User: What surface does this minibinder cover on its target, leucine-rich repeat and coiled-coil domain-containing protein 1?

Target sequence: GVPTTQTPARKPHRSDPLPPPATRPETSALRISELSLDSTLHAINLHCNNISKIEAIDHIWNLRHLDLSSNQITQIEGLDTLTKLCTLNLSCNLITKIEGLEALINLTRLNLSYNHINDLSGLMPLHGIKHKLRYLDLHSNCIDSIHHLLQCLVGLHFLTNLILEKNGEDNPVCRIP

Starting binder: SFEEEFVEELREELRKKFPDEEEVERIFRLIKMLLKSGPKEEREEFGKKIIEALGEVFDFFFK

The two are predicted to dock like this:
Amino acid sequence: GVPTTQTPARKPHRSDPLPPPATRPETSALRISELSLDSTLHAINLHCNNISKIEAIDHIWNLRHLDLSSNQITQIEGLDTLTKLCTLNLSCNLITKIEGLEALINLTRLNLSYNHINDLSGLMPLHGIKHKLRYLDLHSNCIDSIHHLLQCLVGLHFLTNLILEKNGEDNPVCRIP
Amino acid sequence: SFEEEFVEELREELRKKFPDEEEVERIFRLIKMLLKSGPKEEREEFGKKIIEALGEVFDFFFK
């Protein structure tokens, strides 16, 4: 995989295709800090780029859409300035706990599917009416406690779509022992 | 049927915790999403575990 950036600072149309991924040499894992990302970007697609660390995007404060799916990310961090972020895709990474999302007051769609998450406590700072999360995809993770799951979800005031299972890809909590 | 009995029991428990019917419906929707993701053959037992956990969770949040 190779990084893909949107150069034009315009609102994506629903029919607009994303730029195709560019090919990157297999000399090292991509470090986002090696990219000269324009601070005016509204959307960044870094799908499938062997990224292990979220970094060097704190200056892109108007960012609305961020795709970091299919990488090797272990920690949700480096997002504190992205208060306009609406969609975040972190599916297919190596994340074990939800964290680092408290500043994302405009986030409406979060994809965390295909990770190793069993600790959802980082959703609790998102409780109440200040955060606008509506869609949460958690299928194919390691969630194993009904109590923990309810505790972390019950305060997500605007949540309307929750995915814990999709096409048989579920969580341990979805299976009765 | 189990589903009809579960729905009535759930609504009664939620009304004890939330006077606002809008909040009752919101939590009810969450629980239905959770129930949908559980095993089909043992849905009644899964639902009982959800109700039990819900009581404990609400005591934690609304003491």

Advisor: Its second and third helices cover a largely hydrophobic helical stretch of the target, I146 to V154, and the adjoining loops and strand. Mutations are always in the 63-residue binder, and residues numbered above 100 are the target's. All structures and binding outcomes here are computed, not measured.

User: What does A to Y at position 53 do?

Advisor: This candidate ranks far worse, so the start remains the working design. On helix 3, A53 touches target H147. Tyrosine hydrogen-bonds to it and reaches I146 and L150, but binder F46 loses I146, and E56 and V57 lose H147. The large ring may unseat its neighbours.

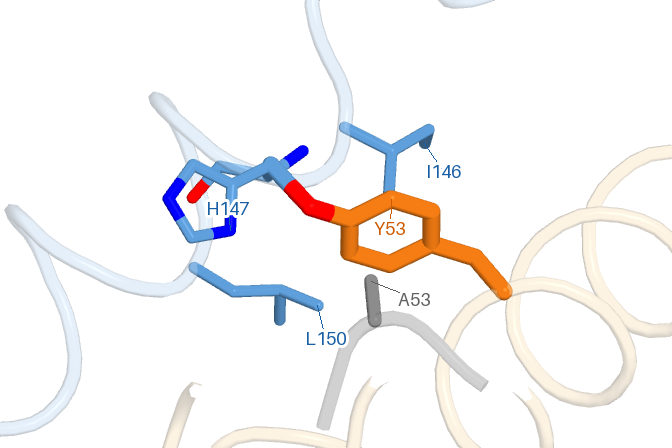
A to Y at position 53, with the old side chain gray, the new one orange, and target I146, H147 and L150 blue. The close-ups each come from a single predicted structure, whose polar contacts are dashed; only those that persist from model to model count as bonds in the text.

User: And M to Q at position 33?

Advisor: It is predicted to bind better and joins the working design. Methionine on helix 2 rests against T160, N161 and L162, whereas glutamine hydrogen-bonds to the backbone of T160 and L162. An amide probably suits the exposed backbone around this strand.

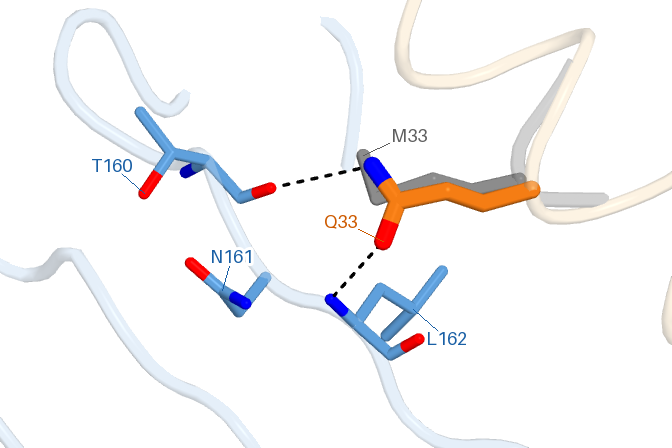
M to Q at position 33, beside target T160, N161 and L162.

User: What about R to T at position 26, F to M at 46 and F to L at 58?

Advisor: Together they rank far worse and are dropped. R26 on helix 2 bonds to the backbone of V154 and L156, while threonine bonds to that of H157. On helix 3, position 46 trades I146 for I176, and 58 loses its faint contact with V154. No single mutation can be blamed.

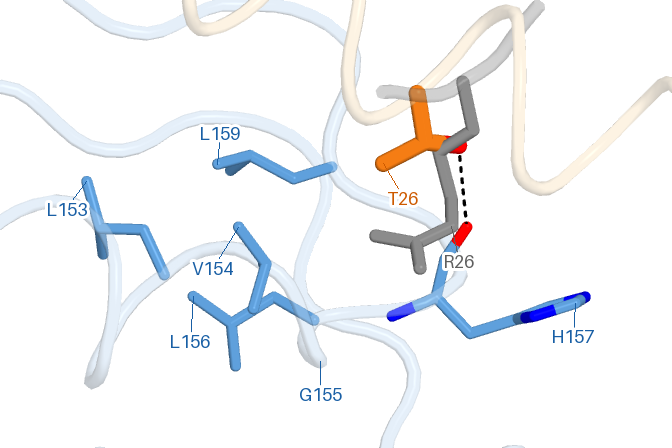
R to T at position 26, near target V154, L156 and H157.

User: How does A to E at position 53 fare?

Advisor: The ranking is about the same, and alanine stays. Glutamate keeps the contacts with I146 and H147 and adds a hydrogen bond to H147, while binder K49 loses its bond to P177. A flexible chain may fit where tyrosine's ring does not.

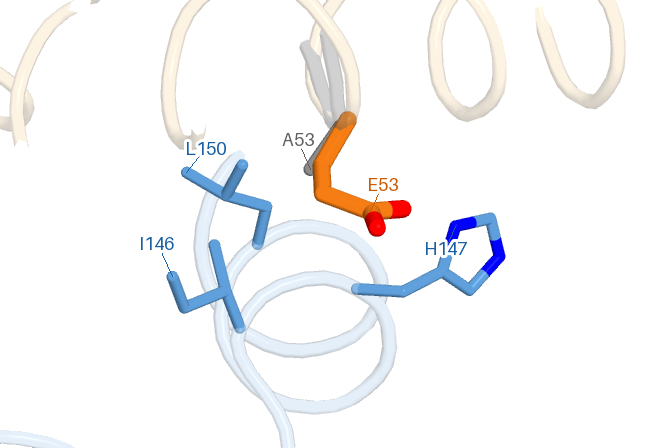
A to E at position 53, with target I146, H147 and L150.

User: Suppose L to Q at position 34 comes with F to H at 46 and F to R at 58?

Advisor: That is predicted to destabilize the complex greatly, so the working design stands. Beforehand, L34 meets L149 and L150, F46 meets I146, and F58 grazes V154. The candidate has no reliable placement on the target, plausibly because polar groups replace so much hydrophobic surface.

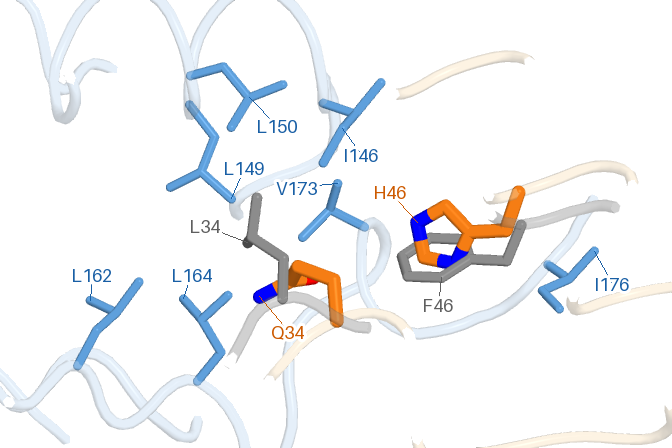
L to Q at position 34 and F to H at 46, near target I146, L149 and L150.

User: What of R to Q at position 26, R to N at 29 and V to R at 57?

Advisor: This set ranks far worse and is not kept. Q26 lacks arginine's backbone bonds, and N29 gives up a light touch on L159 and T160. On helix 3, R57 retains H147 but loses L150 and Q151. Losses on either helix could be responsible.

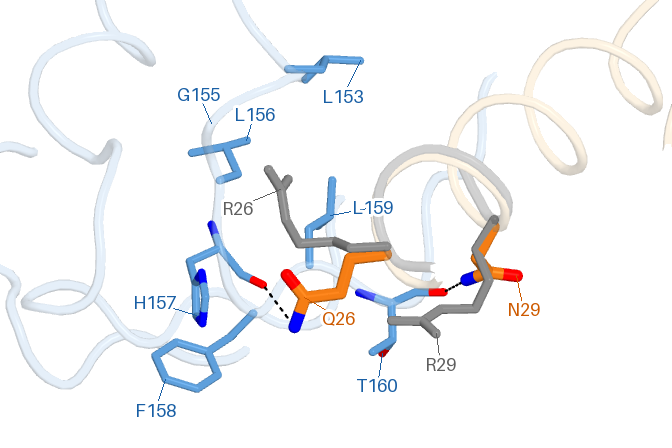
R to Q at position 26 and R to N at 29, near target H157, L159 and T160.

User: And K to L at position 49, E to K at 56 and F to R at 61?

Advisor: The trio is predicted to stabilize the complex, and all three enter the working design. On helix 3, position 49 leaves I176 and P177 for I146, and 56 still touches H147. Loop position 61 lets go of M124, Q151 and V154. The hydrophobic pairing of L49 with I146 may help, though its effect is not isolated.

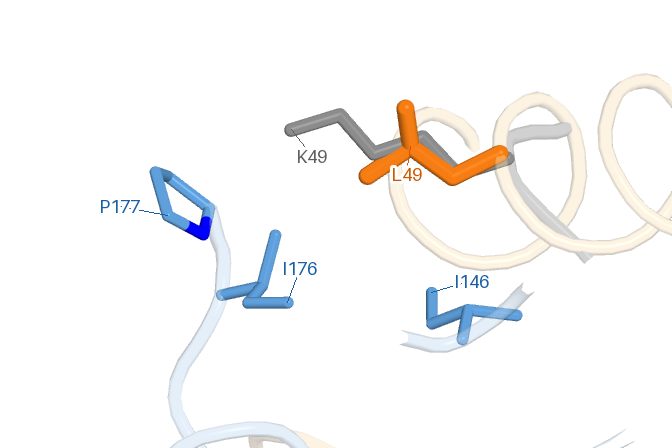
K to L at position 49, with target I146, I176 and P177.

User: How about L to I at position 34, G to A at 38 and E to K at 52?

Advisor: Predicted binding is essentially unchanged, and none is adopted. Position 34 swaps L150 for L149 and L164. Loop position 38 only brushes C174 either way, and 52 on helix 3 has no lasting target contact, which may explain why its charge reversal is tolerated.

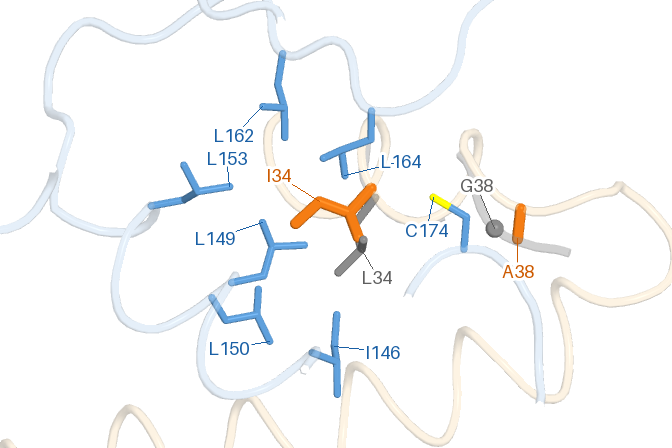
L to I at position 34 and G to A at 38, near target L149, L150, L164 and C174.

User: What does L to M at position 34 give?

Advisor: It ranks worse, so leucine stays. Methionine reaches L149 as well as L150, while binder L30 loses L150. These contacts do not clearly explain the drop; ordering a more flexible chain may carry a cost.

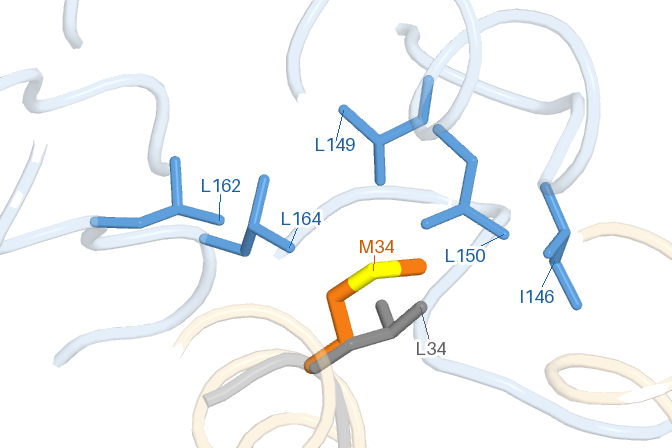
L to M at position 34, beside target L149 and L150.

User: And R to T at position 26, L to I at 30 and E to Q at 42?

Advisor: The candidate is predicted to bind worse and is set aside. Position 26 moves its backbone bond from V154 to H157. I30 keeps L153 and gains L159 but loses L150 and V154, and loop residue Q42 picks up I176. Binder Q33 also loses its backbone bonds, suggesting that helix 2 sits differently.

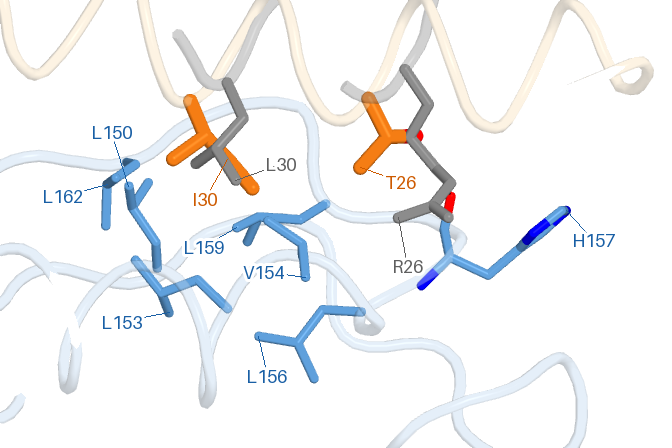
L to I at position 30 and R to T at 26, near target L153, V154 and H157.

User: What happens with R to I at position 26, F to I at 46 and K to E at 56?

Advisor: They rank far worse, leaving the working design as it is. The original residues engage V154, H157, I146 and H147, but the new complex is too uncertain to read contacts from. Isoleucine's side chain cannot make R26's hydrogen bond, which is one possible cause.

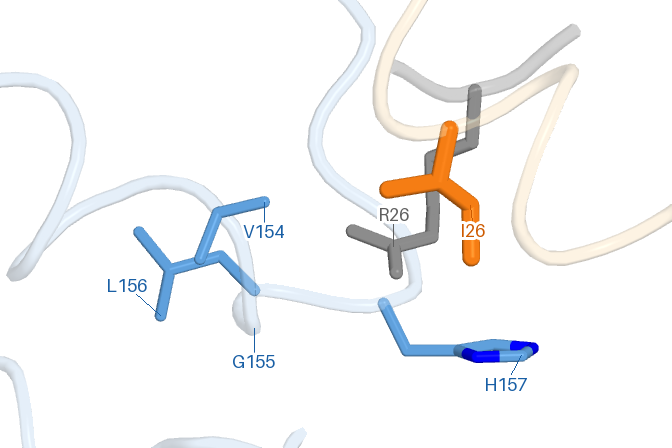
R to I at position 26, with target V154 through H157.

User: How does L to I at position 34 do alone?

Advisor: It ranks about level and is not carried forward. Isoleucine touches L149 as well as L150, while binder L30 loses L150. Methionine shows the same shifts yet ranks worse, so side-chain shape or flexibility may matter more.

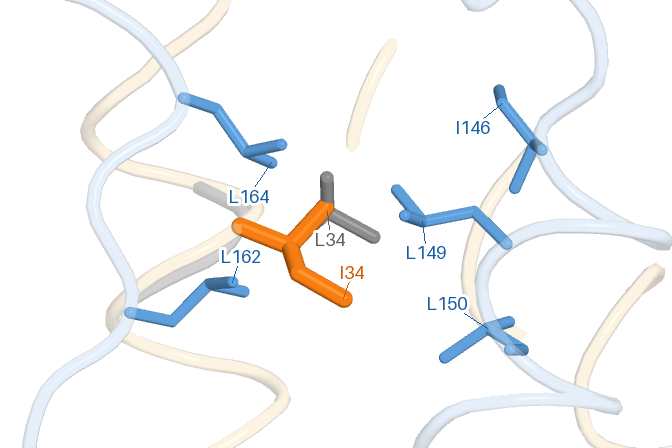
L to I at position 34, beside target L149 and L150.

User: And V to K at position 57?

Advisor: Binding is predicted to be far worse, and valine is retained. Valine lies against L150 and Q151; lysine keeps Q151 but trades L150 for V154, and binder L49 loses I146. A long, charged chain probably suits this hydrophobic spot poorly, consistent with the candidate carrying R57.

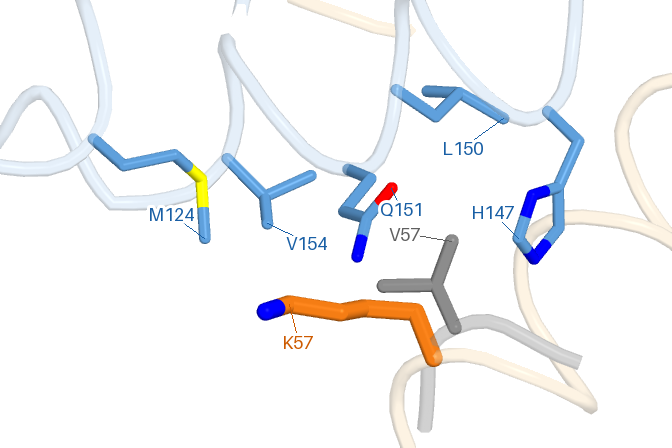
V to K at position 57, with target L150, Q151 and V154.

User: What about E to Q at position 42, F to M at 46 and A to E at 53?

Advisor: This combination is predicted to destabilize the complex and is dropped. Q42 bonds to the backbone of I176 and E53 to H147, but position 46 leaves I146 for R175 and I176. Binder L30 and L34 lose L150, and L49 loses I146. The added hydrogen bonds apparently do not repay the lost packing.

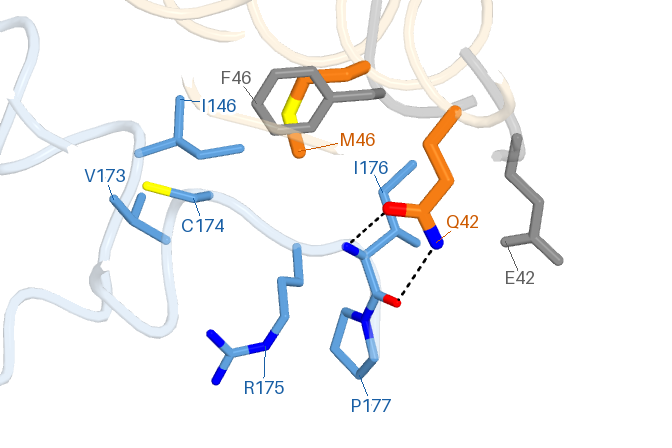
F to M at position 46 and E to Q at 42, near target I146, R175 and I176.

User: What does I to V at position 31 do?

Advisor: The ranking hardly moves, and isoleucine remains. The shorter chain on helix 2 no longer holds L150, while binder L34 gains L149. The lost contact seems dispensable.

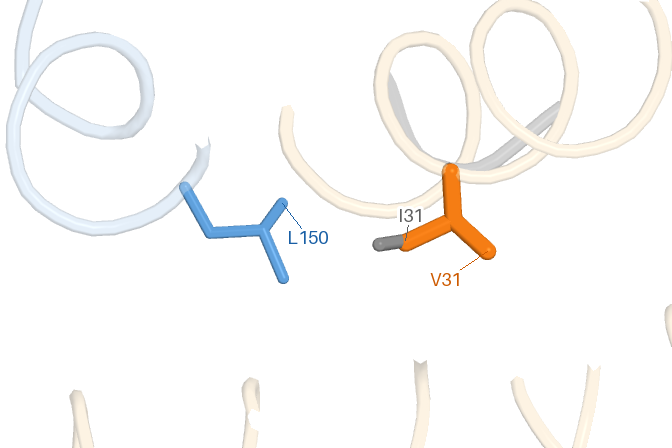
I to V at position 31, beside target L150.

User: And L to V at position 34?

Advisor: It is predicted to bind about as well, so the working design keeps leucine. Valine meets L149 instead of L150, and binder L30 loses L150 too. Branched hydrophobic residues appear largely interchangeable here.

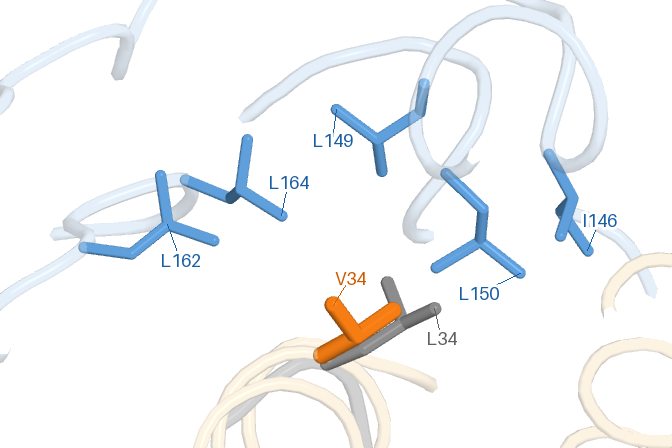
L to V at position 34, with target L149 and L150.

User: Which design comes out best overall?

Advisor: The working design ranks better than the start and has a confidently predicted interface. It carries M to Q at position 33, K to L at 49, E to K at 56 and F to R at 61.

Final sequence: SFEEEFVEELREELRKKFPDEEEVERIFRLIKQLLKSGPKEEREEFGKLIIEALGKVFDFRFK

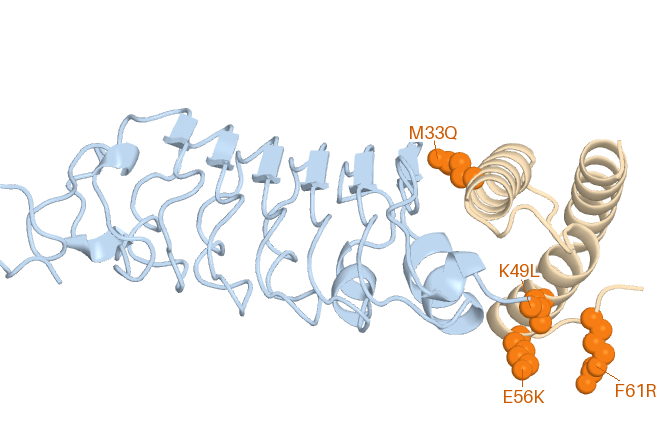
The whole final complex, with the target pale blue, the binder pale orange and side chains that differ from the start as orange spheres.

User: So what does this target want from a binder?

Advisor: The predictions favor a hydrophobic centre with hydrogen bonds to the target's backbone alongside. Binder L30, L34, L54 and V57 cover L150, F46 and L49 cover I146, and L30 and F58 meet V154. Single mutations support an amide at 33 for the backbone of T160 and L162, a branched hydrophobic chain at 34, and compact valine at 57.

They also favor keeping F46, and R26 with its bond to the backbone of V154, though that evidence comes only from combined mutations, as does the case for L49. They disfavor a bulky ring at 53, methionine at 34, a long positive chain at 57, and giving up hydrophobic packing for extra polar contacts.